Biochemist: The target is a YdcH family protein from Halopseudomonas: MSAPHDICQDLNMTGEEMHERRKNDSELDELMTEYGDLDRRIVDAEKPTSAFISDEEMTAMKSQRLELKDRIMQRVESSQAGG

The starting nanobody is: EVQLVESGGGLVQPGGSLRLSCAASGRTSITSTMGWFRQAPGKGRELVASILGLIGITYYPDSVEGRFTISRDNAKRMVYLQMNSLRAEDTAVYYCAAERYSSPSSGYDYWGQGTQVTVSS

A model of the two together, with the target as the first chain:
Amino acid sequence: MSAPHDICQDLNMTGEEMHERRKNDSELDELMTEYGDLDRRIVDAEKPTSAFISDEEMTAMKSQRLELKDRIMQRVESSQAGG
Amino acid sequence: EVQLVESGGGLVQPGGSLRLSCAASGRTSITSTMGWFRQAPGKGRELVASILGLIGITYYPDSVEGRFTISRDNAKRMVYLQMNSLRAEDTAVYYCAAERYSSPSSGYDYWGQGTQVTVSS
């Protein structure tokens, strides 16, 4: 039902660039891994065959996914800006 | 493989505070998403706080936002619920719960036995 949002497109970077950034930034790598895991859990929870999950639990997961995405974008943008 | 034990419940006056603790055993429960639920008599369980994985992003429903705070101490394998400005409607059995990373269809797979919180004059 839901498809993952393409974070790389939002940052004007290729998947290859993101792969290289993750290799060189363990915190970014952890954030991306958590994002993928949470997104998969949301997609699985929306399947007709899944166990019932309350509306509030679904809202919690979606809210946390959005904030996690924001942290990923901030992490990438701050290292692009240099410091 | 994961066991959760709540403590810290009790009787408290309206407007008071209480801190619940959840001791987790098993490696994956501390790095998993954790939640606190409550169940009043005759009602279903409701989520009152969650904390996402090791990253620690929290969520609260409107009914407790600003009054309840979930936190985690990874070194002690503990999760806490700080409850402030308690009201009679907060009276319930409170449960600690944990998600399992490896389950593709999971909500919360692991649950504690519960601890009673009673808010009464």
């Amino acid at each position: 039902m839901s498809a993952p949002h393409d974070i790389c497109q939002d940052l004007n970077m290729t998947g290859e660039e993101m792969h290289e950034r993750r290799k060189n930034d363990s915190e970014l790598d952890e954030l991306m891994t958590e994002y993928g895991d949470l997104d998969r859990r949301i997609v699985d929870a929306e399947k007709p065959t899944s166990a019932f999950i309350s509306d509030e639990e679904m809202t919690a997961m979606k809210s946390q996914r959005l904030e996690l995405k924001d942290r990923i974008m901030q992490r990438v943008e701050s290292s692009q800006a240099g410091g | 493989e994961v066991q959760l034990v709540e403590s810290g419940g009790g009787l408290v006056q309206p407007g008071g505070s209480l801190r619940l603790s959840c001791a987790a055993s098993g490696r994956t429960s501390i790095t998993s998403t954790m939640g606190w639920f409550r169940q009043a008599p005759g009602k279903g369980r409701e989520l009152v706080a969650s904390i996402l994985g090791l990253i620690g992003i929290t969520y609260y429903p409107d009914s407790v936002e600003g009054r309840f705070t979930i936190s985690r101490d990874n070194a002690k394998r503990m999760v806490y619920l700080q409850m402030n400005s308690l009201r009679a409607e907060d009276t319930a059995v409170y449960y600690c719960a944990a998600e399992r990373y490896s389950s593709p269809s999971s909500g919360y797979d692991y649950w504690g036995q519960g601890t009673q919180v009673t808010v009464s004059s």

Structural biologist: Every structure and binding effect here is a computed prediction, not a measurement.

Biochemist: Consider I55M, numbering sequentially along each chain. Does it raise, lower or preserve binding?

Structural biologist: It lowers predicted binding sharply. I55, in CDR2, rests against the target's helical residues L31 and E34, and with methionine no reliable complex emerges. Methionine is also hydrophobic, but its longer, more flexible chain may fit this spot poorly. The starting design remains the running best.

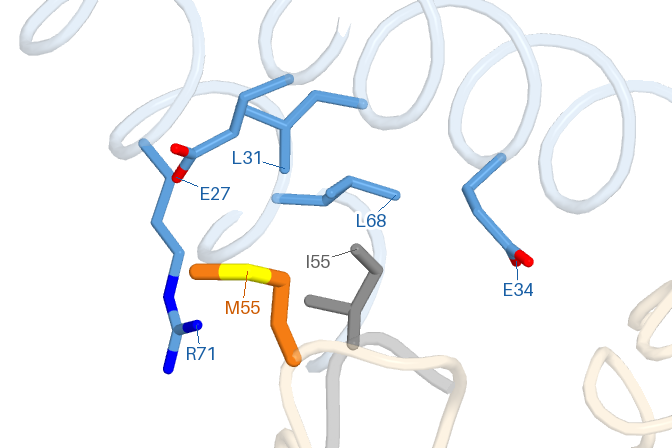
I55M is overlaid on the earlier pose near target L31, E34 and L68, with the old side chain gray, the new one orange and target residues blue. In every panel, a dashed line is a polar contact in that particular model; a bond that most other predictions lack is treated as absent in the text.

Biochemist: How's binding affected by P104T?

Structural biologist: Positively, the predictions say. In CDR3, P104 only grazes target D44, whereas threonine settles against target R40, and the binder's S106 gains contact with target R41. Removing proline's ring may let the loop lie closer to the helix. This candidate becomes the running best.

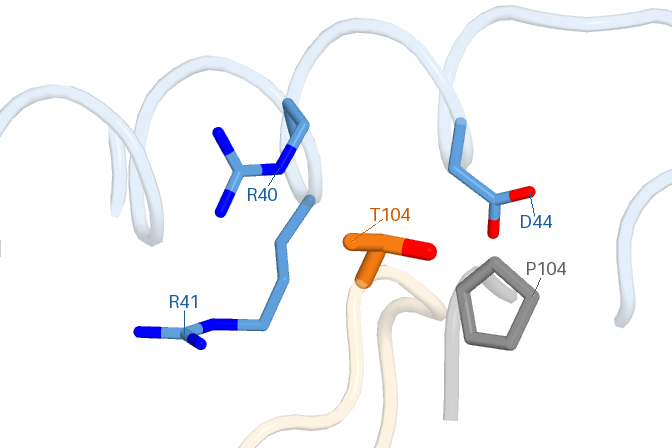
P104T is shown with target R40, R41 and D44.

Biochemist: I'm tempted to drop the candidate with I51Q and I57V. Would that mean missing a better binder?

Structural biologist: No, drop it; predicted binding declines steeply, with no dependable placement on the target. In CDR2, I51 hardly reaches target Q64, but I57 lies against target Q64, E67, L68 and R71 and makes a backbone hydrogen bond to Q64. The shorter valine may fill that site less well, though either replacement could be responsible.

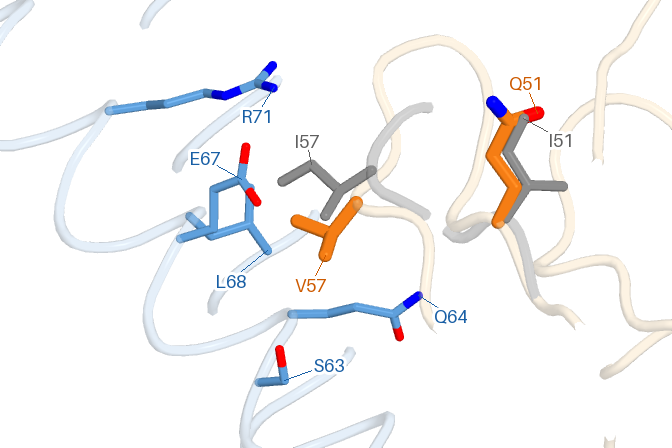
I57V and I51Q are superimposed on the earlier pose beside target Q64, E67, L68 and R71.

Biochemist: Relative to the running best, would G53T be expected to raise or lower binding?

Structural biologist: Lower it, most likely, and by a lot. G53 in CDR2 just brushes target E34, and the threonine candidate has no convincing bound arrangement. The turn may need glycine's small size or backbone freedom.

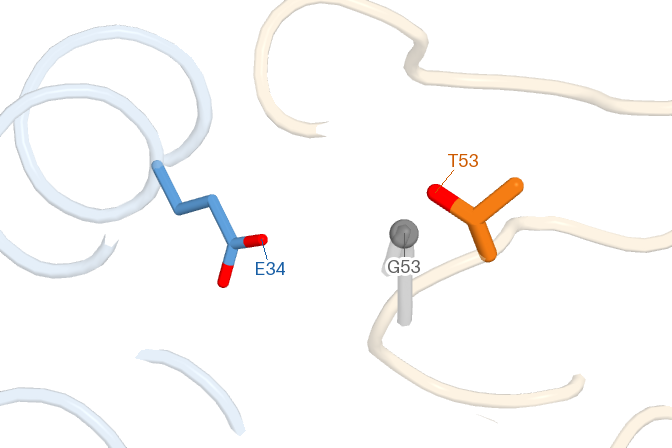
G53T appears next to target E34.

Biochemist: How is the thermodynamic favourability of binding affected by L52D?

Structural biologist: It is predicted to go far down. L52 in CDR2 nestles against target L38, Q64 and L68; with aspartate, the complex becomes uncertain. Burying a charge beside two leucines is probably costly.

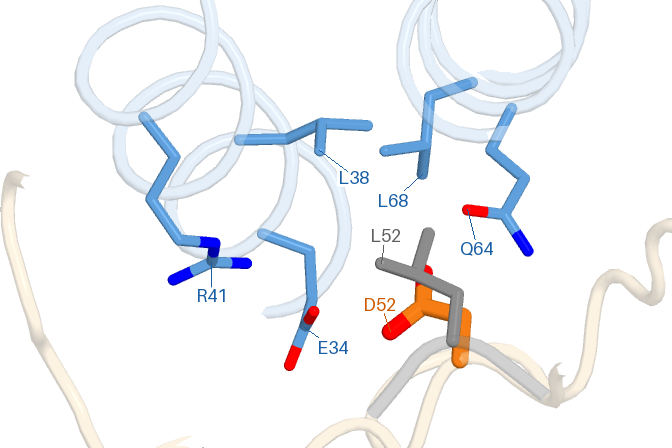
L52D is laid onto the earlier pose among target L38, Q64 and L68.

Biochemist: Consider E99V. Does it raise, lower or preserve binding?

Structural biologist: It greatly lowers modelled binding. E99 in CDR3 forms a salt bridge with target R41, which valine cannot make, and no trustworthy pose remains. With the loop as it stands, that pairing may help position it.

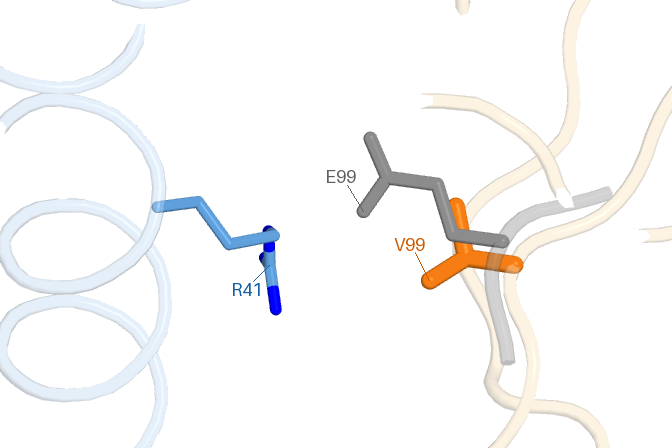
E99V is overlaid on the earlier pose beside target R41.

Biochemist: How's binding affected by S32A together with G53T?

Structural biologist: Very negatively, by prediction, with no clear binding position. S32 in CDR1 has no persistent target contact, and the binder's G53 only skims target E34. G53T does comparable harm alone, so this says little about S32A.

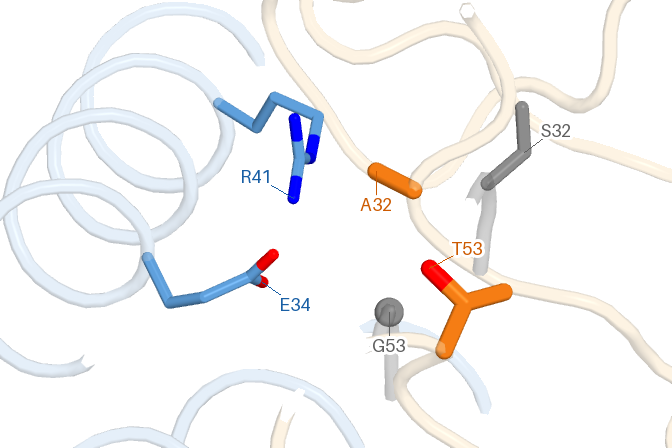
S32A and G53T are placed on the earlier pose with target E34 and R41.

Biochemist: If I drop I55S from the panel, would I miss a better binder?

Structural biologist: Not with this candidate; computed binding declines heavily. The binder's I55 now touches target L31, E34 and L68, and serine yields no reliable complex. In this setting, a small polar group apparently cannot make up for the lost packing.

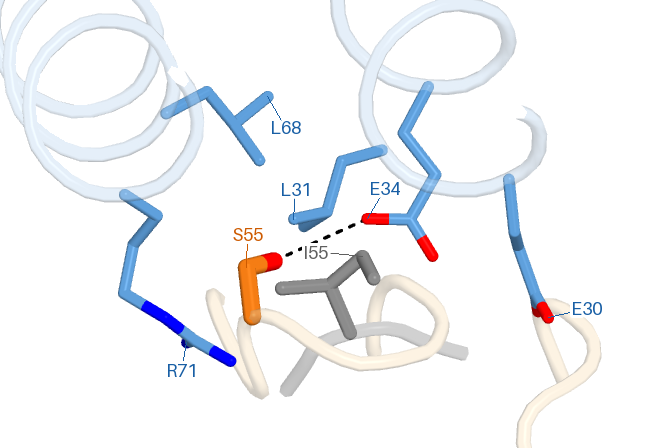
I55S is shown with target L31, E34 and L68.

Biochemist: Relative to the running best, would I55S plus E99V be expected to raise or lower binding?

Structural biologist: Lower it severely, most likely. The pair removes both the isoleucine against target L31, E34 and L68 and the salt bridge to target R41. Neither replacement rescues the other, and the binder's placement is unresolved.

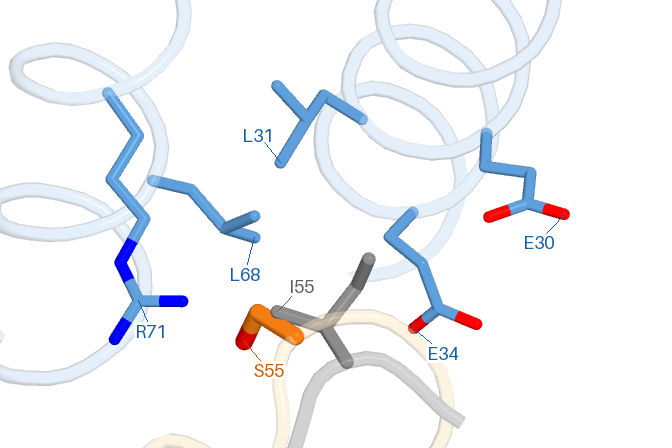
I55S is superimposed on the earlier pose near target L31, E34 and L68.

Biochemist: How is the favourability of binding affected by S32A alone?

Structural biologist: It goes down markedly in the prediction. Neither serine nor alanine holds a steady target contact, yet the binder's S106 loses its packing against target R41 and I53. CDR1 may help support CDR3, but direct contacts at position 32 don't explain the loss.

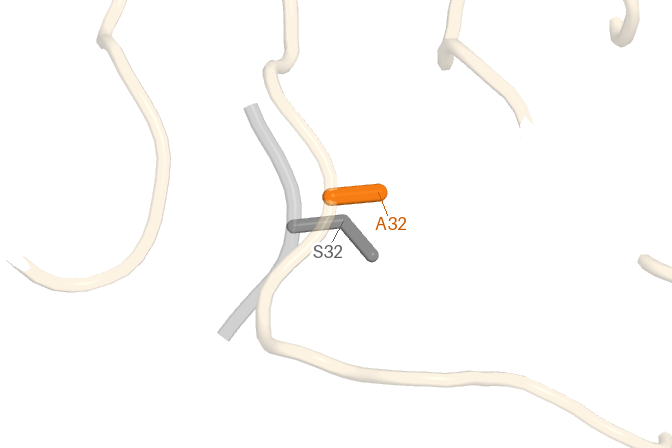
S32A is shown with no target residue close enough to draw.

Biochemist: Consider G107N. Does it raise, lower or preserve binding?

Structural biologist: It lowers expected binding drastically. G107 in CDR3 lightly touches I53 in a target loop, and asparagine leaves no credible pose. A side chain here may crowd the interface or distort CDR3.

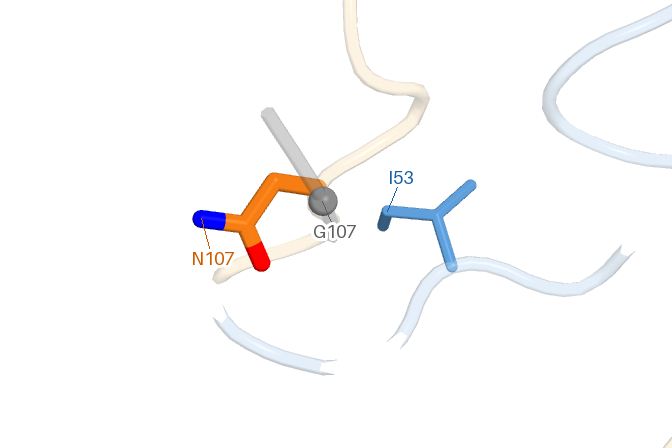
G107N is laid onto the earlier pose beside target I53.

Biochemist: How's binding affected by I57T?

Structural biologist: Very negatively in the model, which finds no settled complex. Threonine branches like isoleucine but is smaller and polar. It probably makes a poor substitute against target L68 and the carbon-rich stems of target Q64, E67 and R71.

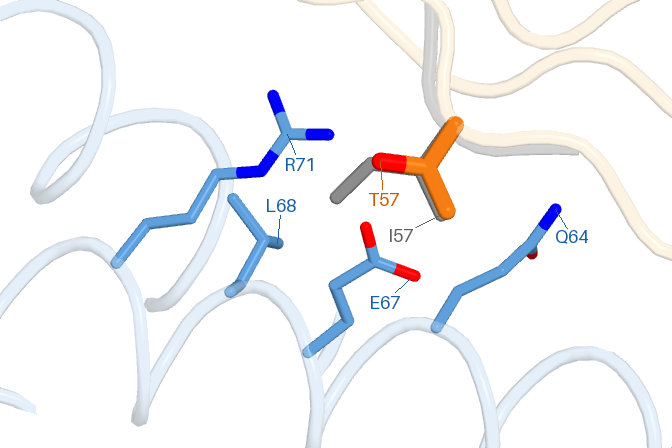
I57T is overlaid on the earlier pose with target Q64, E67, L68 and R71.

Biochemist: I'm tempted to drop I51A with S106Q. Would I miss a better binder?

Structural biologist: No, predicted binding falls a long way, and the pose becomes doubtful. The binder's I51 scarcely meets target Q64. S106 in CDR3, however, fits against target R41, A45 and I53 and hydrogen-bonds to target D44 through both backbone and side chain. Glutamine may be too long for that niche, but its effect can't be separated from I51A's.

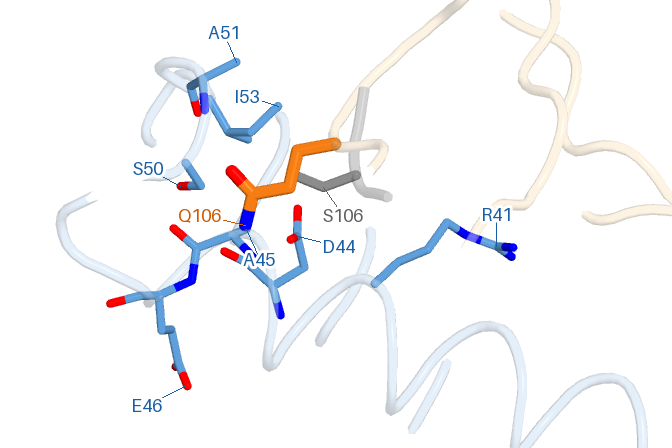
S106Q is placed on the earlier pose near target R41, D44, A45 and I53.

Biochemist: Against the running best, would G53S be expected to raise or lower binding?

Structural biologist: Lower it substantially, most likely. Glycine's glancing contact with target E34 gives way to an uncertain complex. Since even serine is not tolerated, the case for glycine in this turn grows.

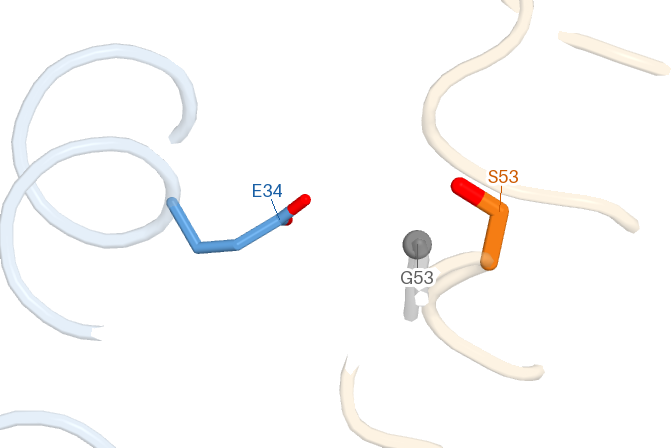
G53S is superimposed on the earlier pose next to target E34.

Biochemist: How is the favourability of binding affected by E99V combined with Y101R?

Structural biologist: It is predicted to go up, and both join P104T in the running best. V99 leans on target R41 in place of the salt bridge, while neither tyrosine nor arginine at CDR3 position 101 keeps a steady target contact. The binder's S106 trades packing on target R41 for a backbone hydrogen bond to it, and its I55 loses touch with target L68. E99V alone is strongly unfavourable, so R101 seems to change what position 99 can accept, perhaps by reshaping the loop. No candidate shows what Y101R does alone.

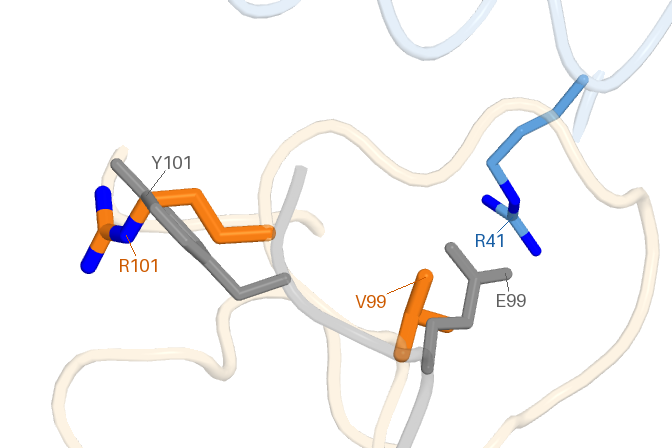
E99V and Y101R are shown with target R41.

Biochemist: Consider S102G. Does it raise, lower or preserve binding?

Structural biologist: It roughly preserves predicted binding. Serine and glycine at this CDR3 position both just graze target D37, so the hydroxyl seems to add little. The running best keeps serine.

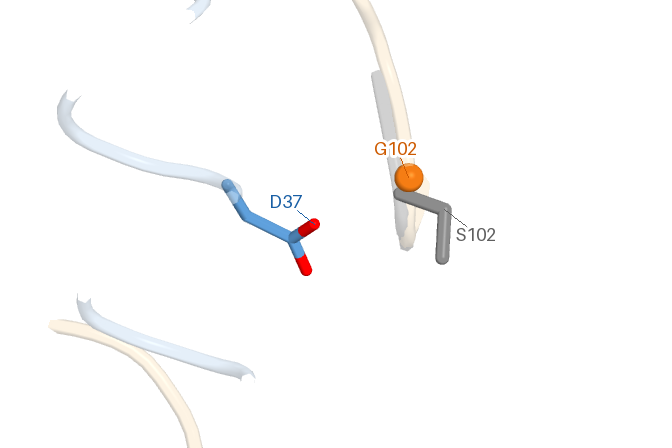
S102G appears beside target D37.

Biochemist: How's binding affected by I55S on the present running best?

Structural biologist: Positively, according to the prediction, and it is carried forward. Isoleucine's packing against target L31 and E34 gives way to hydrogen bonds, from serine's hydroxyl to target E34 and from its backbone to target E34 and R71. Its CDR2 neighbours join in: L52 meets target E34, the G53 backbone hydrogen-bonds to that same glutamate, and L54 reaches target E30. The same replacement is very damaging earlier, with or without E99V, so Y101R is the difference from that double replacement. The contacts don't reveal how it acts.

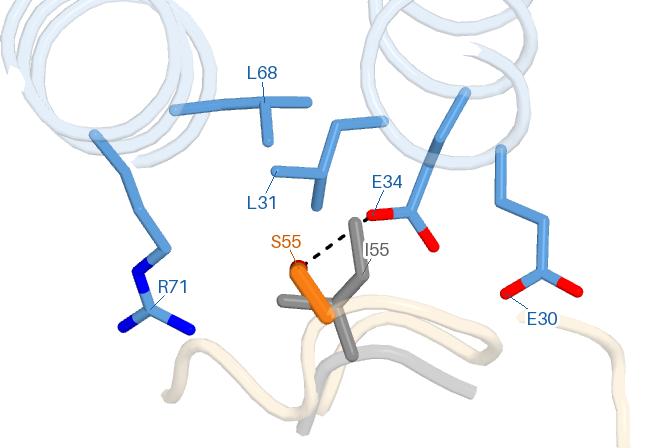
I55S is shown among target E30, L31, E34 and R71.

Biochemist: I'm tempted to drop L52R. Would that mean missing a better binder?

Structural biologist: No, drop it; modelled binding plunges, and no dependable pose survives. The binder's L52 sits against target E34, L38 and Q64. Despite the nearby glutamate, arginine is probably too long and polar for that space. Both charges fare badly here, which suggests a need for hydrophobic packing.

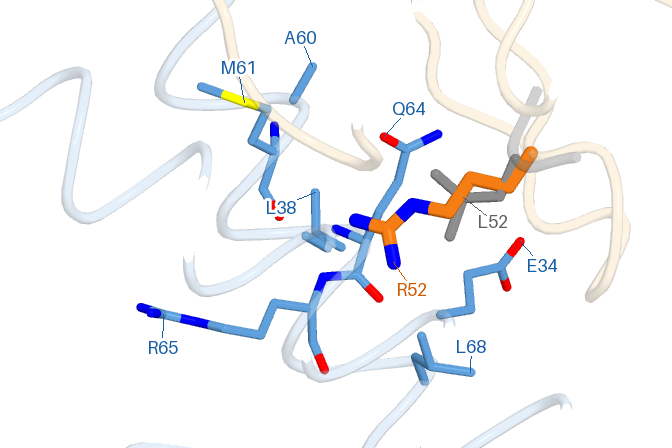
L52R is overlaid on the earlier pose among target E34, L38, Q64 and L68.

Biochemist: Relative to the running best, would S102D be expected to raise or lower binding?

Structural biologist: Neither; it would likely leave binding about unchanged. The binder's S102 now has no lasting target contact, and aspartate gains none, so the charge probably faces solvent. The running best stays as it is.

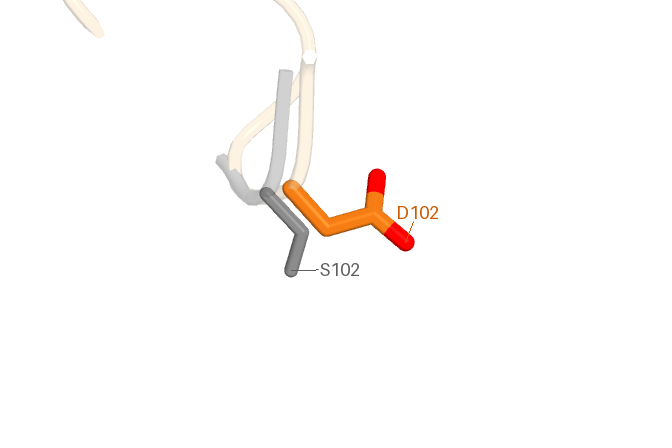
S102D is shown with no target residue near enough to draw.

Biochemist: Which design comes out best overall?

Structural biologist: The one carrying I55S, E99V, Y101R and P104T. It is predicted to bind far better than the start, with a confidently modelled interface. Its sequence is: EVQLVESGGGLVQPGGSLRLSCAASGRTSITSTMGWFRQAPGKGRELVASILGLSGITYYPDSVEGRFTISRDNAKRMVYLQMNSLRAEDTAVYYCAAVRRSSTSSGYDYWGQGTQVTVSS

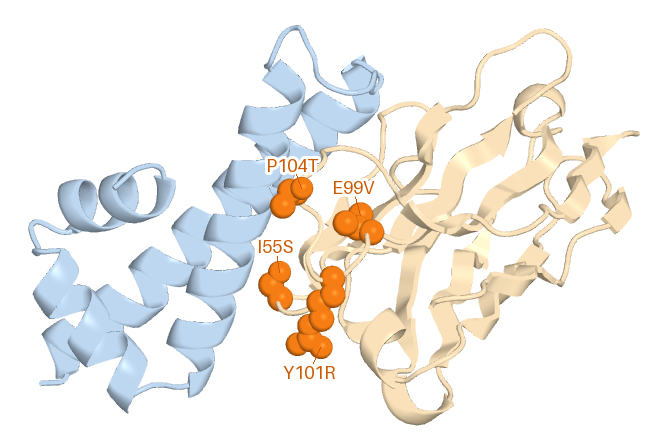
The whole final complex has the target in pale blue and the binder in pale orange, with side chains that differ from the start as orange spheres.

Biochemist: So what does this target want from a binder?

Structural biologist: The predictions favour hydrophobic CDR2 side chains against its helices, surrounded by hydrogen bonds. Leucine at binder position 52 covers target L38, isoleucine at 57 covers target L68, and both touch target Q64, which also hydrogen-bonds to the binder's S50. The binder's Y59 lies along the target helix from E56 to Q64, while framework F37, L47 and P61 meet target E57 or E56. Those four and S50 are never varied, so their preferences are unknown.

In CDR3, the favoured arrangement has threonine at 104, a small serine at 106 bonding to target R41 and D44, and valine at 99 against target R41, provided arginine occupies 101. With that pair in place, serine is preferred at binder position 55, bonding to target E34 and R71; without it, isoleucine does better.

The predictions argue against charge at binder position 52, methionine at 55, a smaller polar residue at 57, and replacing the glycines at 53 and 107. They also favour keeping the binder's S32 despite its lack of steady contact, whereas position 102 tolerates both glycine and aspartate.